# Nanobody variants against an ImmA/IrrE family metallo-endopeptidase

The target was an ImmA/IrrE family metallo-endopeptidase from the Terrabacteria group, possibly a single domain of it.

Target sequence: MREASEIELIWAENLPDGVLGATNGKQIWLSSKQFQTERRCTLTHELVHIELGHDGCQPVAVEKQVCVEAARRLITIDQLRTWLPWALSMEELAECLWVDEDTLKARLENLTAEELQELSTVLSD

Starting nanobody, numbered sequentially along the chain: QVQLQESGGGLVQPGGSLRLSCAASGTDFYLNIVGWYRQAPGKERELVASIFLNDFTDYAESVEGRFTISRDNVKNTLYLQMNSLKPEDTAMYYCRDTRHDSWGQGTQVTVSS

Folding the sequences together gives this model.
């Protein structure tokens, strides 16, 4: 993806309250107030905006779509097959997957029927 | 330590309904496959219904359309709504989390006229 190599990453200490990241299509601002795990999730979220051609605020439904797509990139079905049998809580699973809990929730709530079947098979063994 | 407590069984006439409950502690039902099993006298335990994640459910053929599994993730409680009960549904009913090899004490369901 040659477009990604042209994107400038800027760490920001004074983004508006509640804003973890922002993009104008060529630059991504990331809040320096978030942990490394959250930074990974925020960066992926902003990259999805760029890929979809978003250059400003988006409606809630579009933001939800972006969150789901970012979660799919950060958490593969193979990673879920690996870690789900070991985790005892949402927090522990998110730690194993190196994502925040909101990203994990978005992934789990948007599993396909095929993915659900794969996971149920792993847990039944 | 995982503890499972079944309740809601009883004596009911054919065609009647019951709702079973299973309260759990020491485990997170959401991340596991959880389900209801039953055992009639002299028979092996059999799966009745199971639920996983986004309400991915599976039902034994003999109960499909009559029983509904559900759960409350906040209360960490599993439910089985049993409608149109038949004498062959008479059994001890157990809830189970696939991650653990222990069973609860069960709750008796008896369907007779």
């Amino acid at each position: 993806m040659r477009e990604a190599s042209e994107i400038e990453l800027i760490w920001a200490e004074n983004l508006p309250d509640g804003v973890l990241g922002a993009t104008n299509g060529k630059q991504i601002w990331l809040s320096s107030k978030q942990f490394q795990t959250e930074r990974r999730c925020t960066l992926t979220h902003e990259l999805v905006h760029i890929e979809l051609g978003h250059d400003g605020c988006q409606p809630v439904a579009v933001e939800k779509q972006v969150c789901v797509e970012a979660a799919r990139r950060l958490i593969t079905i193979d990673q879920l097959r690996t870690w789900l049998p070991w985790a005892l809580s949402m927090e522990e699973l998110a730690e194993c997957l190196w994502v925040d809990e909101d990203t994990l929730k978005a992934r789990l709530e948007n599993l396909t029927a095929e993915e659900l079947q794969e996971l149920s098979t792993v847990l039944s063994d | 330590q995982v503890q499972l407590q079944e309740s809601g069984g009883g004596l009911v006439q054919p065609g009647g309904s019951l709702r079973l409950s299973c309260a759990a502690s020491g485990t997170d039902f959401y991340l596991n496959i959880v389900g209801w099993y039953r055992q009639a006298p002299g028979k092996e335990r059999e799966l009745v219904a199971s639920i996983f994640l986004n309400d991915f459910t599976d039902y034994a053929e003999s109960v499909e359309g009559r029983f509904t599994i559900s759960r409350d993730n906040v209360k960490n409680t599993l439910y089985l709504q049993m409608n149109s009960l038949k004498p062959e549904d008479t059994a001890m009913y157990y809830c189970r989390d696939t991650r653990h090899d222990s069973w609860g004490q069960g709750t008796q369901v008896t369907v007779s006229s």

Nothing here was measured; every structure and every effect on binding is a computed prediction.

## The CDR loops

We began with p.Leu53Trp/p.Thr98Leu, which sharply reduced predicted binding. In the starting binder, CDR2 Leu53 had rested against target Leu108 and Leu116, while CDR3 Thr98 grazed target Leu123. The variant could not be placed reliably on the target. Crowding by tryptophan was plausible, but either mutation could have been responsible.

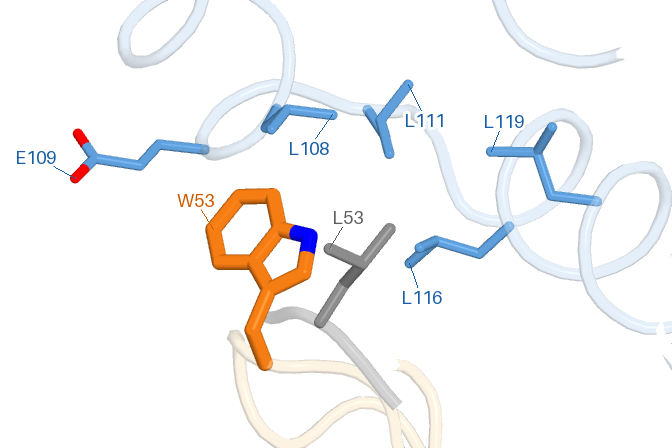
The p.Leu53Trp site near target Leu108 and Leu116, with the old side chain gray, the new one orange and target residues blue. The close-ups each come from a single predicted structure, whose polar contacts are dashed; a bond that most other predictions lack is treated as absent in the text.

For p.Asp28Val/p.Leu31Trp, predicted affinity fell far below that of the incumbent, still our starting design. In CDR1, Asp28 had skirted target residues 88 to 90, and Leu31 had leaned on target Leu84, Ser89 and Met90. No dependable pose emerged, so we could not separate the added bulk from the lost charge.

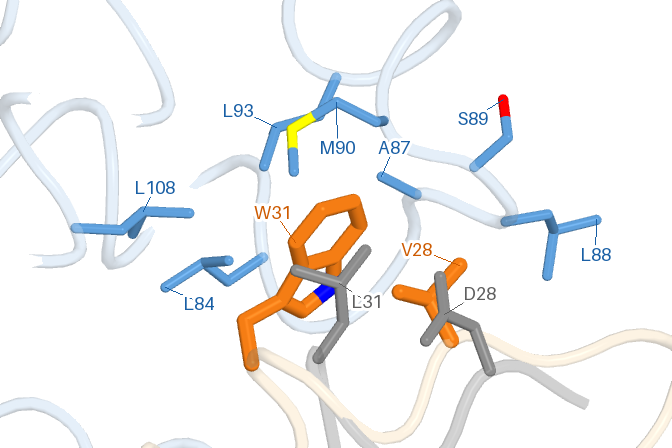
The p.Asp28Val/p.Leu31Trp sites with target Leu84, Leu88, Ser89 and Met90.

With p.Leu31Met alone, the binder was expected to bind about as well as before. The flexible methionine kept leucine's partners and also reached target Ala87 and Leu93. That wider reach brought no clear gain, and the incumbent stayed.

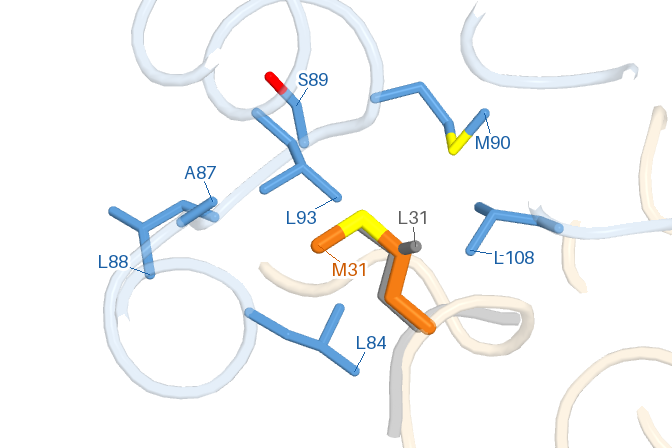
The p.Leu31Met site with target Leu84, Ala87, Ser89, Met90 and Leu93.

Next we examined p.Ile33Leu, and modelled binding was enhanced. This CDR1 residue kept target Ser120 and Leu123 and added Ser124. Elsewhere, binder Leu31 reached target Leu93 and binder Thr98 gained a hydrogen bond to the target's Leu123 backbone, although binder Asn54 lost its bond to the target's Glu109 backbone. Moving the side-chain branch outward may have let the binder settle better against this helix. This variant became the incumbent.

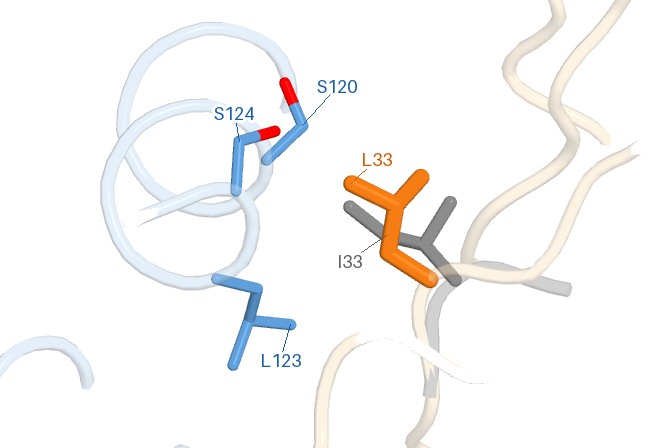
The p.Ile33Leu site with target Ser120, Leu123 and Ser124.

The predicted effect of p.Leu33Tyr/p.Leu53Ala was strongly unfavorable. Binder Leu33 had fitted against target Ser120, Leu123 and Ser124, while binder Leu53 now only brushed target Leu108, Leu111 and Leu116. One side chain grew, the other shrank, and with no credible pose we could not apportion the damage.

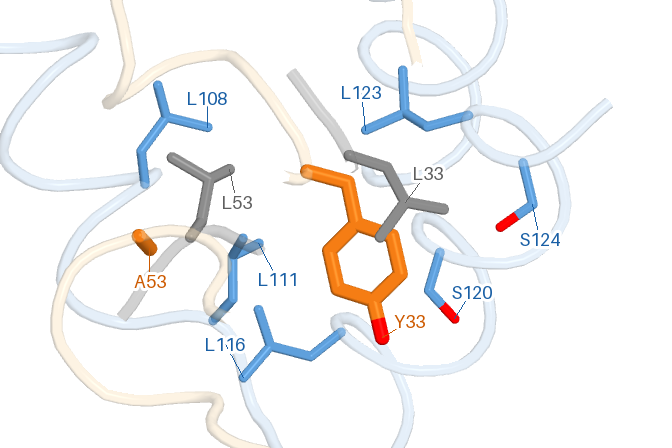
The p.Leu33Tyr/p.Leu53Ala sites with target Leu108, Leu116, Ser120 and Leu123.

In this binder, p.Leu31Met/p.Asp101Asn boosted predicted binding. Met31 retained target Leu84, Ser89 and Met90 and exchanged Leu93 for Leu108. Binder residue 101, in CDR3, had no lasting target contact either way. Methionine had been neutral earlier, which hinted at a role for removing the negative charge, but the background had changed and Asn101 was never tried alone. Both mutations were carried forward.

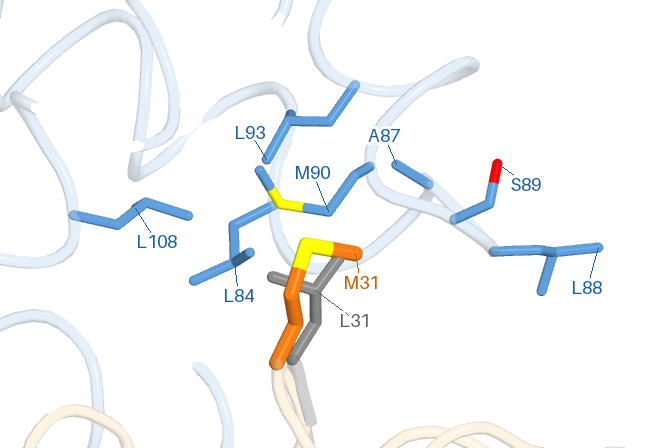
The p.Leu31Met site with target Leu84, Ser89, Met90, Leu93 and Leu108.

## CDR2 and target residues 108 to 117

Variant p.Asn54Leu/p.Phe56Arg had much lower predicted affinity than the incumbent. Binder Asn54 had hydrogen-bonded to the target's Leu108 backbone, which a leucine side chain cannot do; it simply lay against target Glu109 and Leu116. Binder Arg56 kept phenylalanine's contact with target Leu116 and formed hydrogen bonds to target Gln117 and the Ala113 backbone. Binder Met31 also lost target Leu108. The new bonds apparently did not compensate, though neither mutation was isolated.

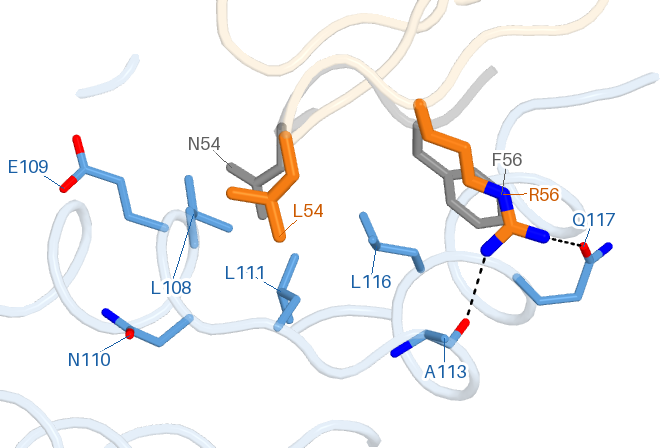
The p.Asn54Leu/p.Phe56Arg sites with target Leu108, Glu109, Ala113, Leu116 and Gln117.

With p.Leu53Met in place, the binder was expected to bind less well. Leucine had lightly touched target Leu108, Leu111 and Leu116, whereas methionine settled against Leu108 alone. The contacts did not really explain the loss, and we kept leucine.

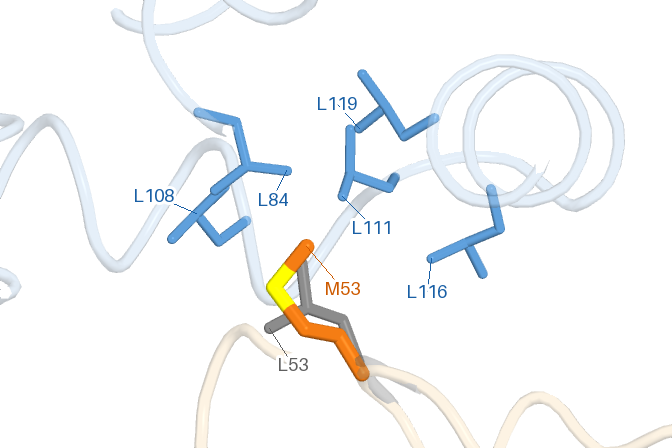
The p.Leu53Met site with target Leu108, Leu111 and Leu116.

## CDR3 beside target Leu84 and Leu123

We then examined p.Arg99Asn, which strengthened modelled binding. Arginine had hydrogen-bonded to the target backbone at Leu84, Pro85 and Ala87. Asparagine kept only the Leu84 bond and added contact with target Leu123.

Now look across to CDR1. Binder Thr27 came to rest on target Leu88 and bonded to its backbone, and binder Asp28 made a backbone-to-backbone bond with the same residue, while binder Met31 gave up target Leu84 and Leu108. The shorter side chain may have allowed CDR1 to close onto this target loop. This became the incumbent.

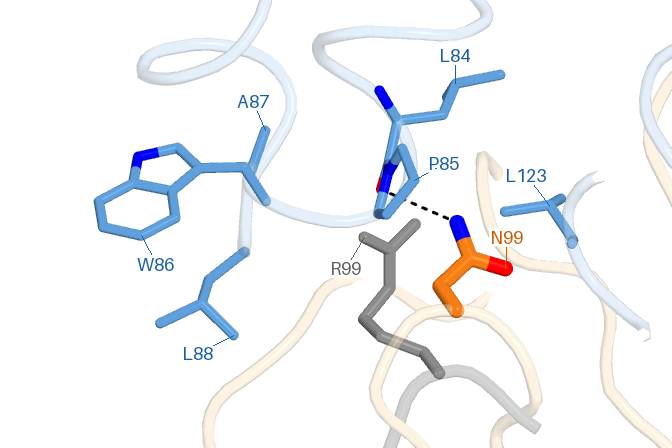
The p.Arg99Asn site with target Leu84, Pro85, Ala87, Leu88 and Leu123.

The computed effect of p.Thr98Ser was essentially null. Threonine had pressed against target Leu123, and serine, a methyl group smaller, hardly reached it. That contact seemed to matter little, and Thr98 stayed.

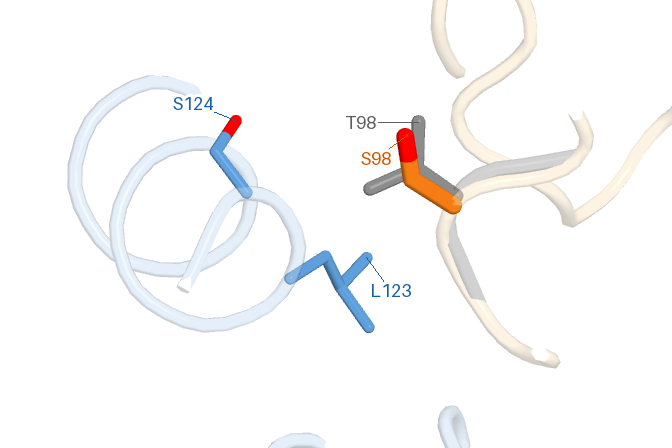
The p.Thr98Ser site with target Leu123 and Ser124.

In this binder, p.Asn99Tyr greatly reduced predicted binding. The ring lay against target Leu84, Pro85 and Leu123, but the hydrogen bond to the Leu84 backbone disappeared, and binder Phe52 lost target Leu123. Arginine and asparagine had both made that bond, suggesting that extra nonpolar surface was a poor substitute.

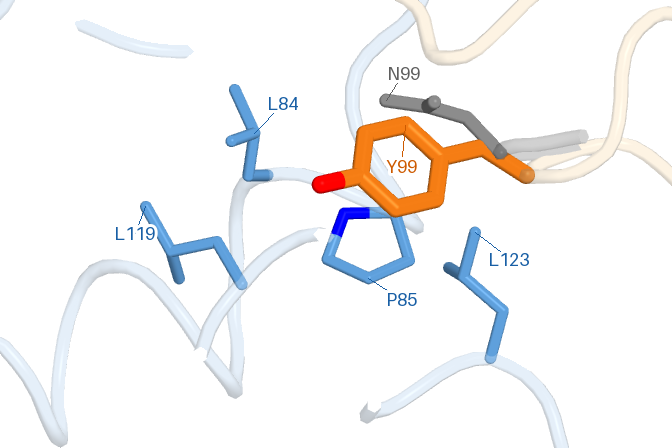
The p.Asn99Tyr site with target Leu84, Pro85 and Leu123.

## CDR2 positions 54 and 56

For p.Asn54Phe, predicted affinity dropped far below the incumbent's. Asparagine had been bonding to the target backbone at Leu108 and Glu109; with phenylalanine, no trustworthy pose was found. Together with the earlier variant carrying Leu54, this suggested a need for a small hydrogen-bonding side chain.

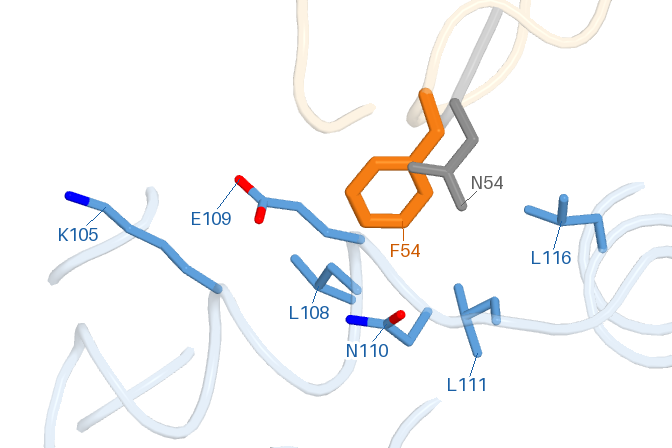
The p.Asn54Phe variant laid onto the incumbent's pose, with target Leu108 and Glu109.

With p.Phe56Leu, the binder was expected to bind about the same. Leucine kept target Leu116 and let go of Gln117, while binder Phe52 picked up target Leu84 and binder Asn54 picked up target Leu116. The ring appeared dispensable, but with nothing gained, Phe56 remained.

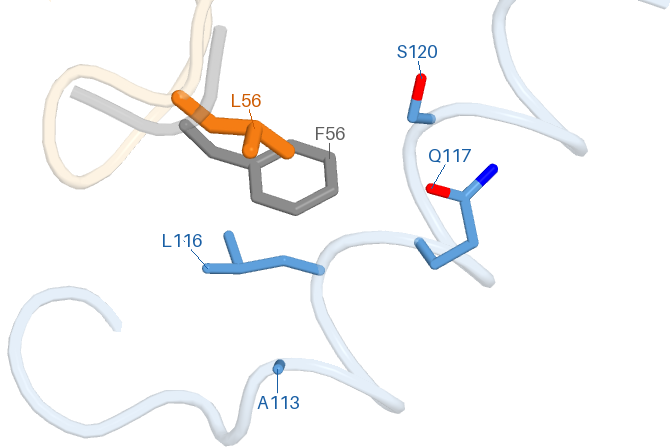
The p.Phe56Leu site with target Leu116 and Gln117.

## CDR1 beside target Leu88, Met90 and Leu123

Next came p.Asp28Trp/p.Met31Tyr, which greatly diminished modelled binding. Binder Asp28 had touched target Ser89 and bonded to the backbone of Leu88 and Met90; tryptophan merely grazed Leu88. Binder Met31 had spanned target Ala87 through Met90 plus Leu93; tyrosine met only Met90 and Leu108. Binder Leu53 gained target Leu116, but binder Thr27 and Tyr30 lost their partners. Together, the rings seemed to pry CDR1 off the target loop.

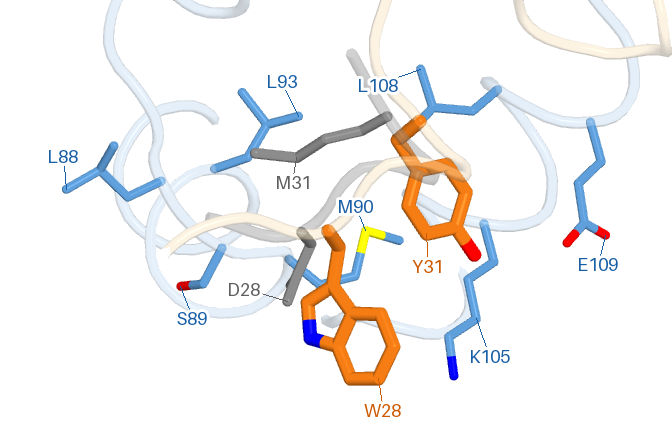
The p.Asp28Trp/p.Met31Tyr sites with target Leu88, Ser89, Met90, Leu93 and Leu108.

The predicted effect of p.Tyr30Arg was strongly unfavorable. Tyrosine had rested on target Met90, and the arginine variant had no convincing pose. An aromatic face suits methionine's sulfur-bearing side chain, and a charged replacement probably served it poorly.

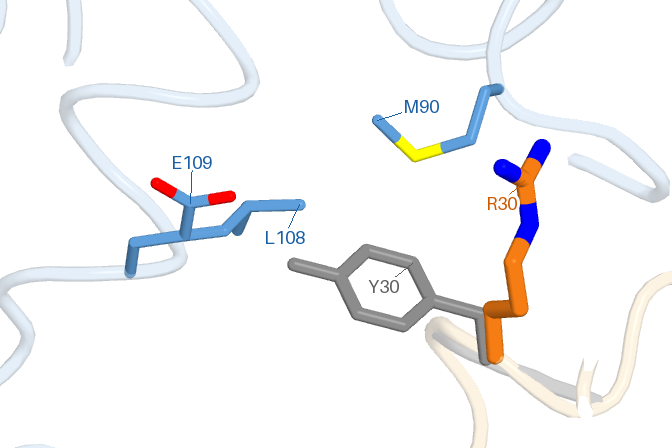
The p.Tyr30Arg variant laid onto the incumbent's pose, with target Met90.

In this binder, p.Gly26Ala/p.Thr27Trp reduced predicted binding. Glycine's faint contact with target Leu88 vanished, and tryptophan barely reached that residue, losing threonine's hydrogen bond. Binder Asp28 lost target Ser89 and Met90, and binder Met31 lost target Leu88, although binder Phe52 gained target Leu84. Either a stiffer backbone or the larger side chain could have loosened the loop.

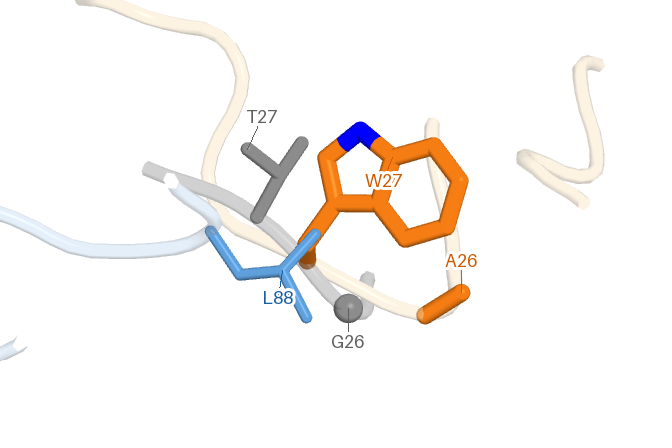
The p.Gly26Ala/p.Thr27Trp sites with target Leu88.

Variant p.Leu33Phe had lower predicted affinity than the incumbent. Yet the ring kept target Ser120 and Leu123 and added Ser124, while binder Phe56 gained target Ser120 and binder Thr98 gained target Ser124. These contacts did not account for the decline; perhaps the ring fitted the helix less comfortably than leucine.

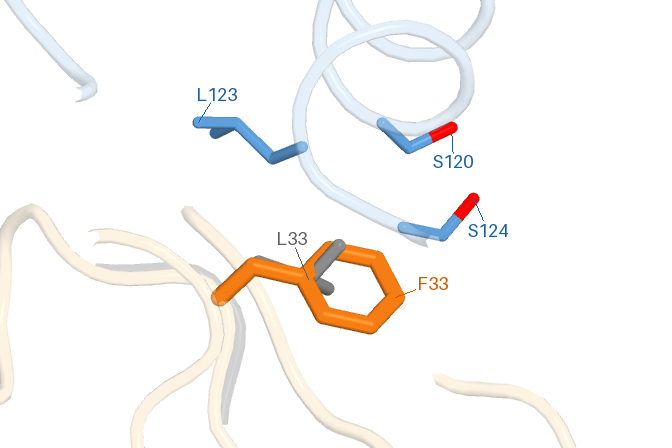
The p.Leu33Phe site with target Ser120, Leu123 and Ser124.

With p.Met31Ser in place, the binder was expected to bind far less well. Methionine had covered target Ala87, Leu88, Ser89, Met90 and Leu93, and serine yielded no reliable pose. A short polar side chain presumably left that largely hydrophobic patch unfilled.

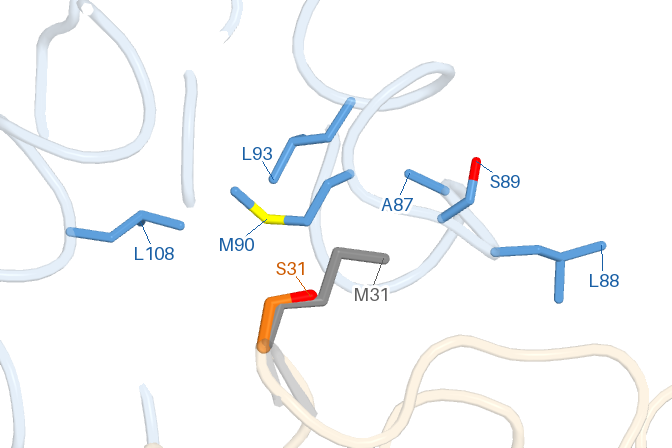
The p.Met31Ser variant laid onto the incumbent's pose, with target Ala87 through Met90 and Leu93.

## The interface as a whole

The best design carried p.Leu31Met/p.Ile33Leu/p.Arg99Asn/p.Asp101Asn. Its predicted binding was far better than that of the start, with moderate confidence in the modelled interface.

Final sequence: QVQLQESGGGLVQPGGSLRLSCAASGTDFYMNLVGWYRQAPGKERELVASIFLNDFTDYAESVEGRFTISRDNVKNTLYLQMNSLKPEDTAMYYCRDTNHNSWGQGTQVTVSS

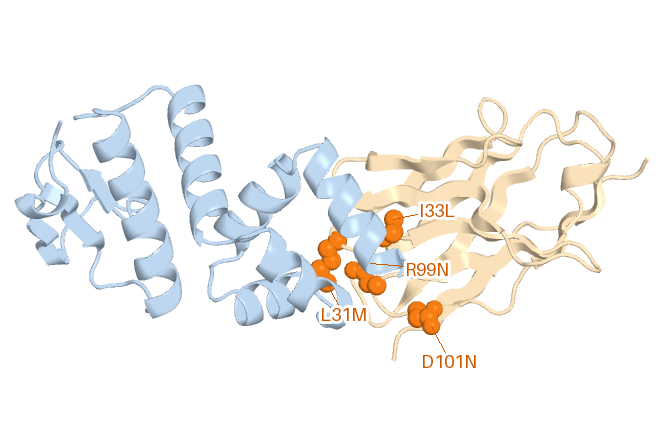
The final complex, with the target pale blue, the binder pale orange and side chains that differ from the start as orange spheres.

So what did this target want? The predictions favored hydrophobic side chains of the right size, flanked by hydrogen bonds to the target's backbone. Around target Leu88 and Met90, that meant methionine or leucine at binder position 31 and tyrosine at 30, with binder Thr27, Asp28 and His100 bonding to the loop. Along target residues 108 to 123, it meant leucine at binder positions 33 and 53 and phenylalanine or leucine at 56. Binder Phe52 lay against target Leu116, Leu119, Ser120 and Leu123, but was never varied.

Asparagine was favored at binder positions 54 and 99, where it bonded to the target backbone at Leu108 and Glu109, and at Leu84, respectively. Binder position 98 accepted threonine or serine, and the contribution of binder Asn101 remained unresolved.

The predictions argued against aromatic rings at binder positions 33, 54 and 99, arginine at 30, serine at 31 and methionine at 53. Large rings at 27, 28, 31 and 53 also fared poorly, though only in paired mutations. Added contacts alone were no guide to better predicted binding.